# Side-chain replacements in a minibinder against Mini-ribonuclease 3

The site on Mini-ribonuclease 3 from Oscillospiraceae posed a problem of mixed chemistry. Its carboxylates, which are costly to bury without a polar partner, lay close to hydrophobic side chains that benefit from being covered. A 77-residue helical minibinder had to accommodate both.

Target sequence: MDAMQYSPLALAFIGDGVYEIRVREKLILEANMPADKLHKLTVERVCAEYQAKAVRKWLDEELLNEQEMDIFKRGRNAKGINAPKHSTVGEYRMATGLECLFGFLYLTGREERIGELFEAAWSVGSINE

Starting binder sequence: HPGESPGERYHRRHALGLYLRRYQITLIILAENRAELARHRREGSPAYAPRMRQLVAAIAVLERFAAATLAFIRRLQ

Backbone model:
């Protein structure tokens, strides 16, 4: 089935898993940690606040090509997401756009591109500033 | 949550937000699948039988996922 036939939220549903598996892989390769700590660190990297920061970096550095931008916007603008117009709402929509893009890239087999965008997203992390 | 440190509260709030977002998206997808299945049932064409079986299976999986997600949400609240 053509990946463009999926709704943006279906793509985000899959992309949530695509992104999270990369986070979990990154964490386990960096250190042997108890499972509870791995889960807590995973939440810090997959939460909407973090994903919105990652999107900000992608946009500021113009990392997305025209097709990728269109797919991100489809996820960000998806209907049915009910949220107030506060900053957490904006983060929620940005995060959904990120997941929609990862879902699309995954279903179209673009694993190298997933890695590139993921590394950019990872580099945003507070890096323990 | 009695005895919760500021760091534990920060983490709990972000985990709660994550699972609430997942739950909302799951419910929307579930509603879409249910609407498609209902449409096929009204039309009654045998040509939809394979798609209808896929939808029934997908709905069952999504219902289980939604229930598990809700359980996590309740534990975090």
């Amino acid at each position: 089935m053509d990946a463009m036939q999926y709704s943006p939220l279906a793509l985000a549903f899959i992309g949530d898993g695509v992104y999270e598996i990369r986070v979990r892989e990154k964490l386990i390769l960096e250190a042997n940690m108890p499972a509870d700590k791995l889960h807590k660190l995973t939440v810090e990297r997959v939460c909407a606040e973090y994903q919105a920061k990652a999107v900000r970096k992608w946009l500021d550095e113009e990392l997305l090509n025209e097709q990728e931008m269109d797919i991100f916007k489809r996820g960000r603008n998806a209907k049915g997401i009910n949220a107030p117009k506060h900053s957490t709402v904006g983060e929620y929509r940005m995060a959904t756009g990120l997941e929609c893009l990862f879902g699309f890239l995954y279903l179209t087999g673009r694993e190298e591109r997933i890695g590139e965008l993921f590394e950019a997203a990872w580099s945003v992390g507070s890096i323990n500033e | 949550h009695p005895g919760e440190s500021p760091g534990e509260r920060y983490h709990r709030r972000h985990a709660l937000g994550l699972y609430l977002r997942r739950y909302q998206i799951t419910l929307i997808i579930l509603a879409e699948n249910r609407a498609e299945l209902a449409r096929h049932r009204r039309e009654g064409s045998p040509a939809y039988a394979p798609r209808m079986r896929q939808l029934v299976a997908a709905i069952a999986v999504l219902e289980r996922f939604a229930a598990a997600t809700l359980a996590f949400i309740r534990r975090l609240q």

Nothing was measured at the bench, and all structures and effects on binding were computed. Each trial was compared with the working design, the best variant up to that point.

## Trial 1. R21Y and R22N

The replacements R21Y and R22N were computed to be unfavorable. In the binder's first helix, Arg21 had formed a salt bridge with target Glu99, and Arg22 with target Asp16 and Glu20. The variant could not be placed reliably, but lost charge pairing was a plausible cause.

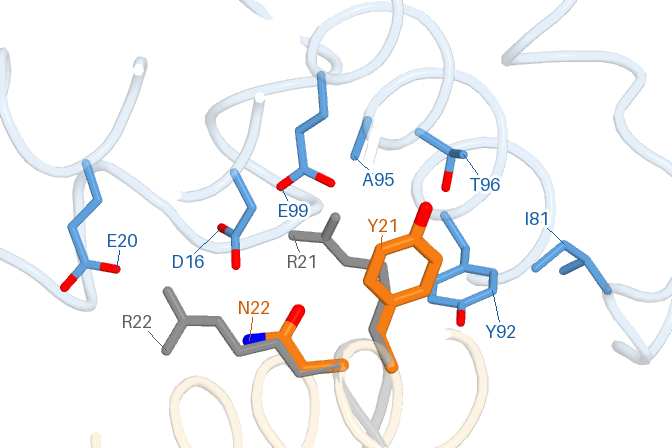
R21Y and R22N laid onto the earlier pose, with old side chains gray, new ones orange and target residues, including Asp16, Glu20 and Glu99, blue. Throughout, dashed lines are the polar contacts of just the one model drawn; the text goes by what most predictions agree on, which may be fewer bonds.

## Trial 2. R22Q and I25V

Combining R22Q with I25V gave a predicted loss. Glutamine lacked the charge that binder Arg22 had offered the target's acids, and valine shortened a side chain that had rested on target Leu9. Without a dependable pose, neither explanation could be checked.

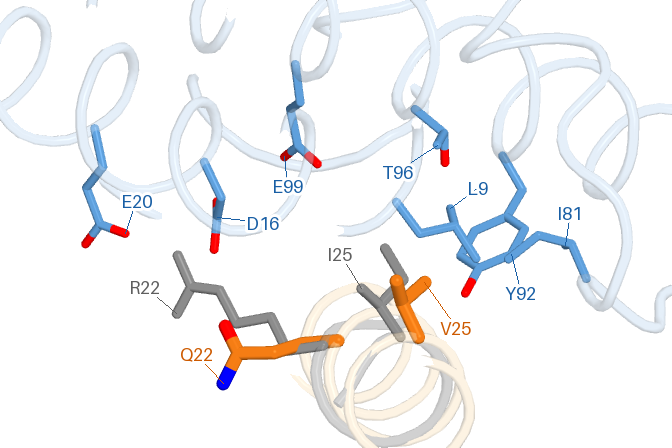
R22Q and I25V superimposed on the earlier pose, near target Leu9, Asp16 and Glu20.

## Trial 3. H14R and P46D

H14R with P46D left predicted binding about unchanged, and neither was kept. Binder His14 had touched target Cys47 and hydrogen-bonded to target Glu49. Arginine made a salt bridge to that glutamate but left the cysteine, perhaps an even trade. Position 46, in the binder's second helix, had no persistent target contact with either residue.

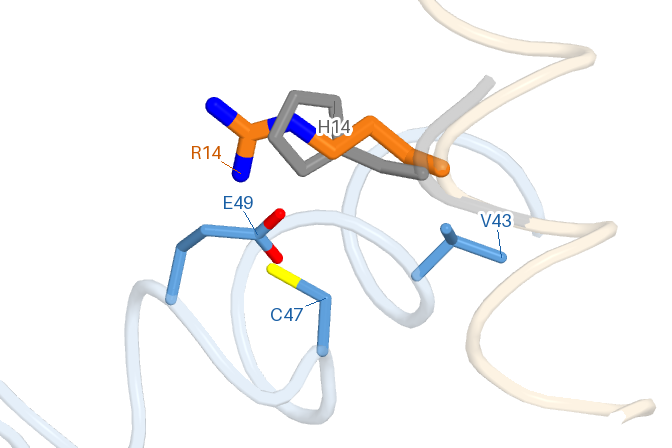
H14R beside target Val43, Cys47 and Glu49.

## Trial 4. L18I and R22M

L18I and R22M together were disfavored by the calculation, and the binding geometry was uncertain. Binder Leu18 had lain against target Val46, a fit that isoleucine's different branching may have disturbed. Methionine kept much of arginine's length but could not form salt bridges with target Asp16 and Glu20.

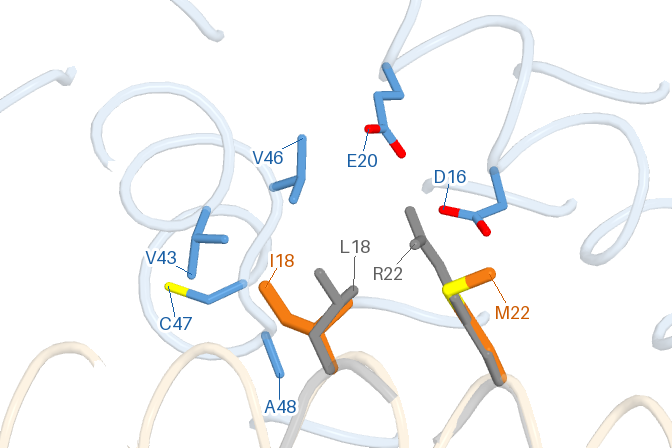
L18I and R22M laid onto the earlier pose, with target Asp16, Glu20 and Val46.

## Trial 5. R21F and R22E

The variant carrying R21F and R22E was inferior by the score. No reliable pose emerged, though chemistry suggested reasons. Phenylalanine could not reproduce binder Arg21's polar links to target Gln51 and Glu99, while glutamate brought negative charge to a position that had faced two target carboxylates.

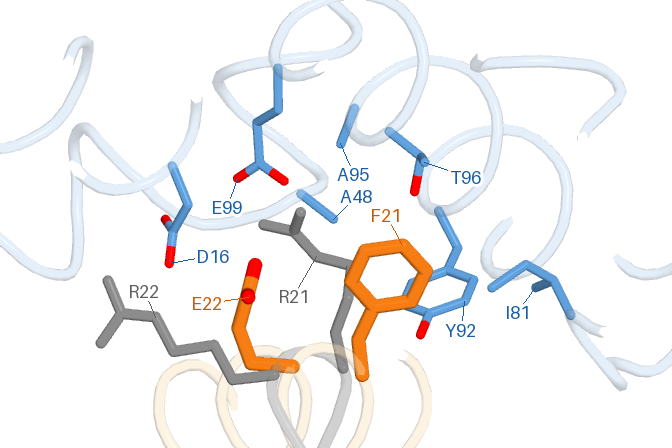
R21F and R22E overlaid on the earlier pose, near target Asp16, Tyr92 and Glu99.

## Trial 6. A15M and I28W

A15M and I28W were jointly predicted to weaken binding. Binder Ala15 had sat against target Val43, and binder Ile28 against target Leu9 and Gly80. Both replacements added bulk where the proteins already met, so crowding was possible, although the modelled complex was too uncertain to show it.

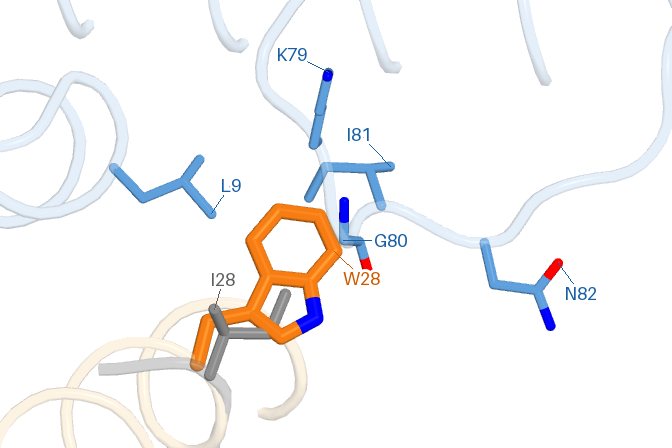
I28W laid onto the earlier pose, beside target Leu9, Gly80 and Ile81.

## Trial 7. Y10R and H14R

Y10R with H14R produced a large predicted gain, and this variant became the working design. Binder Arg14 kept histidine's contact with target Cys47, formed a salt bridge with target Glu49, packed against target Ile127 and hydrogen-bonded to target Asn128. Binder position 10 went from grazing target Glu49 to grazing target Asn128. Elsewhere, binder Gln24 lost its packing against target Ile81.

The reach into the target's terminal loop may have helped. Because H14R had made little difference alongside P46D, however, the gain could be assigned only to the pair.

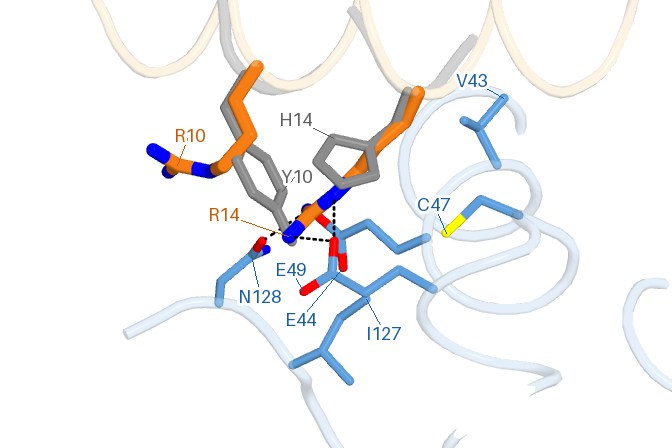
Y10R and H14R with target Cys47, Glu49, Ile127 and Asn128.

## Trial 8. R14K and L18M

Introducing R14K and L18M was computed to be unfavorable. Binder Lys14 paired with target Glu44, giving up arginine's links to target Glu49, Ile127 and Asn128. Binder Met18 retained target Val46 and added target Val43. Positive charge alone seemed insufficient at position 14, where arginine's broad guanidinium group could serve several partners, but the methionine may also have contributed.

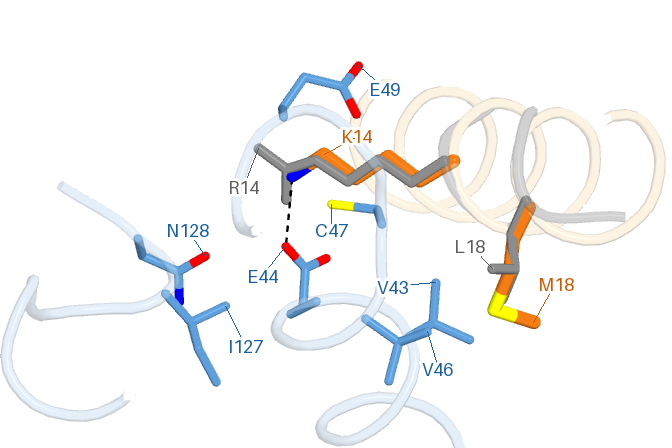
R14K and L18M among target Val43, Glu44, Val46, Glu49 and Asn128.

## Trial 9. I29V

The single replacement I29V was favored by the calculation and carried forward. In the working design, binder Ile29 had touched target Leu9, Ala10 and Phe13. Valine kept the first two, while binder Thr26 came into contact with target Phe13. Removing one carbon may have let the helix settle more comfortably on this hydrophobic patch.

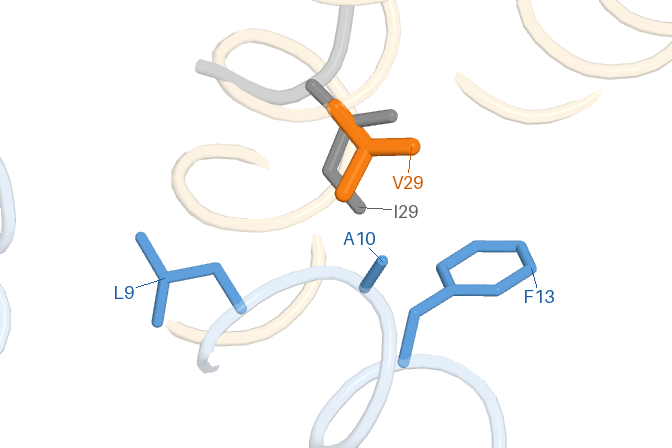
I29V next to target Leu9, Ala10 and Phe13.

## Trial 10. R10H and I25F

R10H plus I25F was far inferior by the score. In the working design, binder Arg10 had hydrogen-bonded to target Asn128, and binder Ile25 had nestled against target Leu9 and Phe13. Histidine's shorter reach or phenylalanine's bulk could have been responsible, and the uncertain pose did not distinguish them.

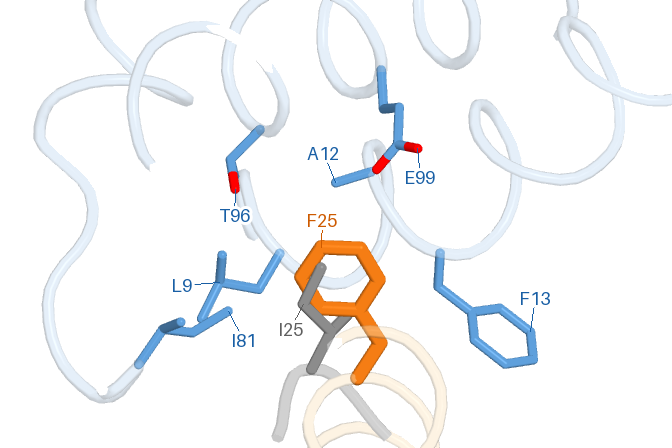
I25F with target Leu9, Ala12, Phe13 and Ile81.

## Trial 11. Q24N and I28S

Q24N and I28S brought a large predicted loss. Binder Gln24 had hydrogen-bonded to the backbone of target Asn82, which the shorter asparagine only brushed. Binder Ser28 likewise scarcely reached target Leu9 and Gly80, where isoleucine had packed. A new hydrogen bond from binder Arg21 to the backbone of target Val46 apparently could not offset the looser hold on the loop.

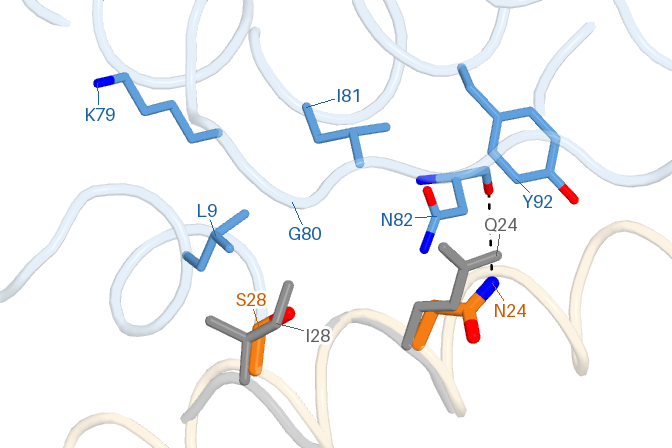
Q24N and I28S beside target Leu9, Gly80 and Asn82.

## Trial 12. V61F and F65I

Together, V61F and F65I were predicted to strengthen binding, and both entered the working design. In the binder's second helix, Val61 had made no lasting target contact, whereas Phe61 packed against target Phe13. Binder position 65 largely withdrew from that ring, and binder Arg22 gained packing against target Asp16. The pair effectively moved an aromatic side chain by one helical turn, perhaps giving it a better approach.

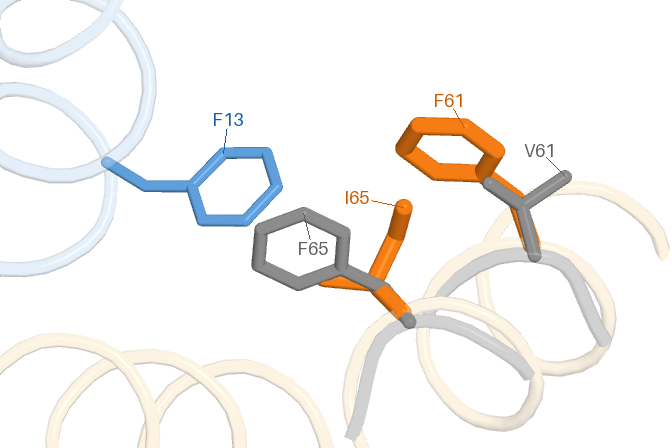
V61F and F65I around target Phe13.

## Trial 13. L20W

L20W was computed to be roughly neutral and was not adopted. Leucine and tryptophan at this binder position both rested on target Pro84. The larger side chain found no additional partner, suggesting a place with spare room but little more to gain.

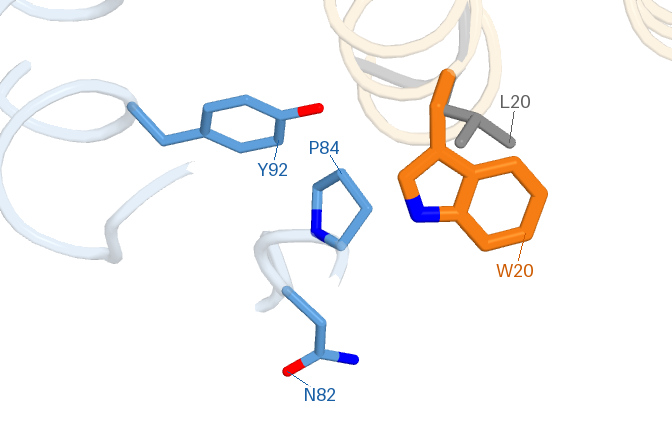
L20W near target Asn82, Pro84 and Tyr92.

## Trial 14. R22G and Q24G

R22G with Q24G was strongly disfavored by the calculation, and no trustworthy pose resulted. The binder lost the side chains that had paired with target Asp16 and Glu20 and held target Ile81 and Asn82. Two flexible glycines may also have destabilized the helix.

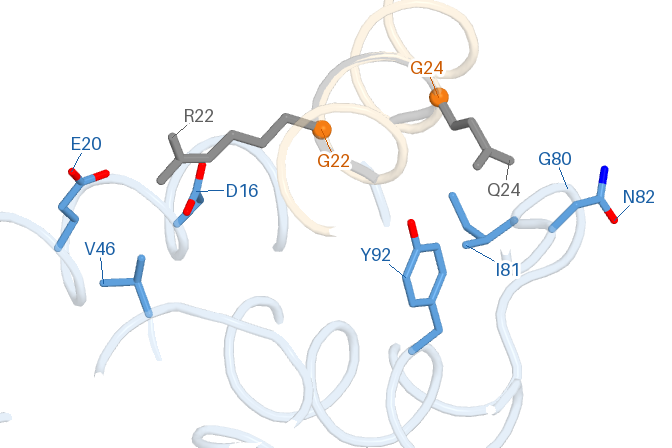
R22G and Q24G laid onto the earlier pose, with target Asp16, Glu20, Ile81 and Asn82.

## Trial 15. R14I and R21L

R14I and R21L were predicted to weaken binding greatly. The binder's arginines had formed salt bridges with target Glu49 and Glu99 and hydrogen bonds with target Asn128 and Gln51. Aliphatic side chains could supply none of these, a likely explanation even though the variant's placement remained unresolved.

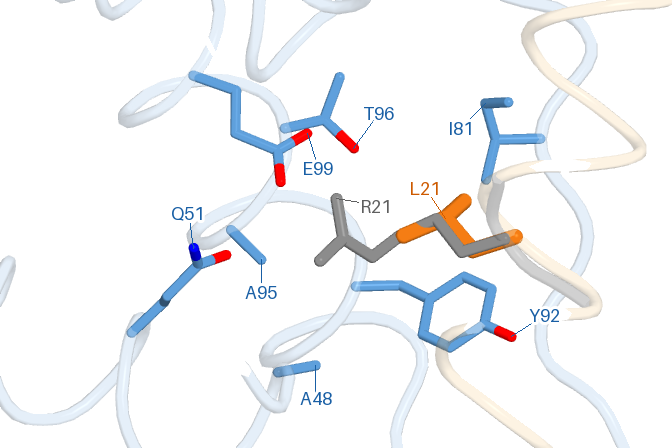
R21L superimposed on the earlier pose, near target Gln51, Tyr92 and Glu99.

## Trial 16. I25F

On its own, I25F was computed to be highly unfavorable. Binder Phe25 touched target Ala12, Ile81 and Thr96 as well as isoleucine's partners, target Leu9 and Phe13. Yet binder Val29 shifted from target Leu9 to Phe13, and binder Phe61 lost its contact with that ring. The added bulk appeared to disrupt its neighbors' packing, which could also have accounted for trial 10.

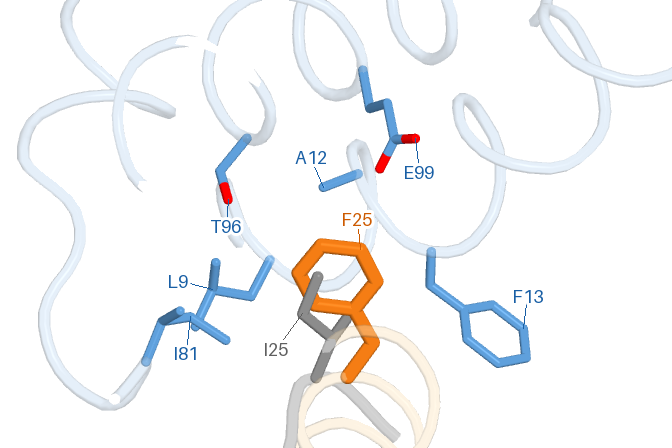
I25F among target Leu9, Ala12, Phe13, Ile81 and Thr96.

## Trial 17. L20F and L62Y

The variant with L20F and L62Y was about level by the score, so the working design stayed. Binder position 20 still touched target Pro84, and binder position 62 still touched target Phe13. The aromatic rings seemed to do much the same job as the leucines.

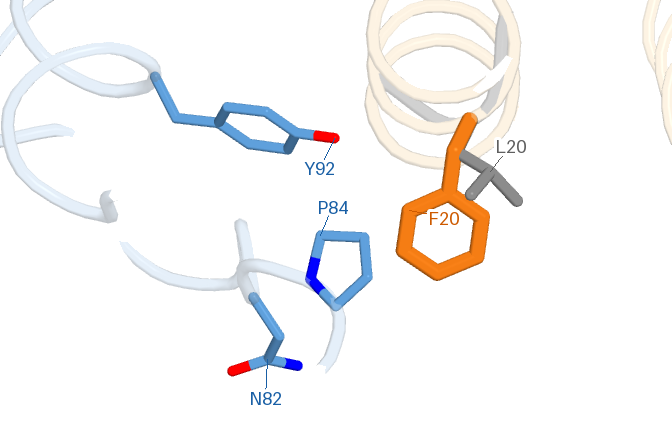
L20F beside target Asn82, Pro84 and Tyr92.

## The final design and what the predictions favored

The best design came from trial 12 and carried Y10R, H14R, I29V, V61F and F65I. It was far superior to the start by the score, with a confidently predicted interface.

Final binder sequence: HPGESPGERRHRRRALGLYLRRYQITLIVLAENRAELARHRREGSPAYAPRMRQLVAAIAFLERIAAATLAFIRRLQ

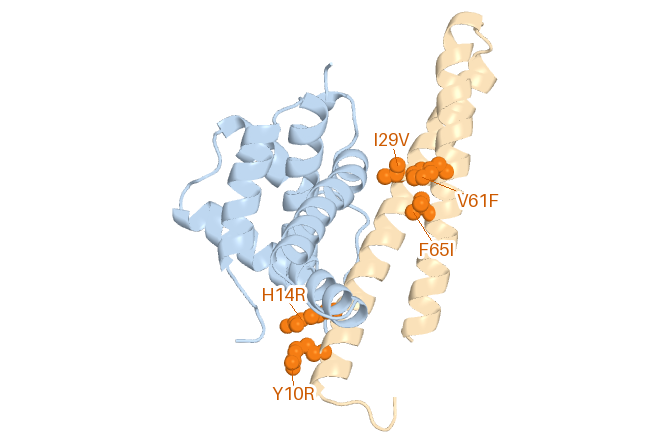
The whole final complex, with the target pale blue, the binder pale orange and side chains that differ from the start as orange spheres.

The predictions favored a first helix that met the target's acids with arginine: binder Arg14 at target Glu49, binder Arg21 at target Glu99, and binder Arg22 at target Asp16 and Glu20. Long polar side chains suited the loops, with binder Arg10 reaching target Asn128 and binder Gln24 reaching target Asn82. These preferences were all inferred from paired replacements.

Around target Leu9 and Phe13, the calculation preferred the binder's aliphatic Ile25, Ile28 and Val29, supported by Phe61 in combination with Ile65. Binder Ala15 and Leu18 covered target Val43 and Val46, while binder positions 20 and 62 accepted aromatics without predicted benefit. The clearest replacement to avoid was phenylalanine at binder position 25. The predictions also went against pairs that removed the interface arginines, shortened positions 24 and 28, or enlarged positions 15 and 28.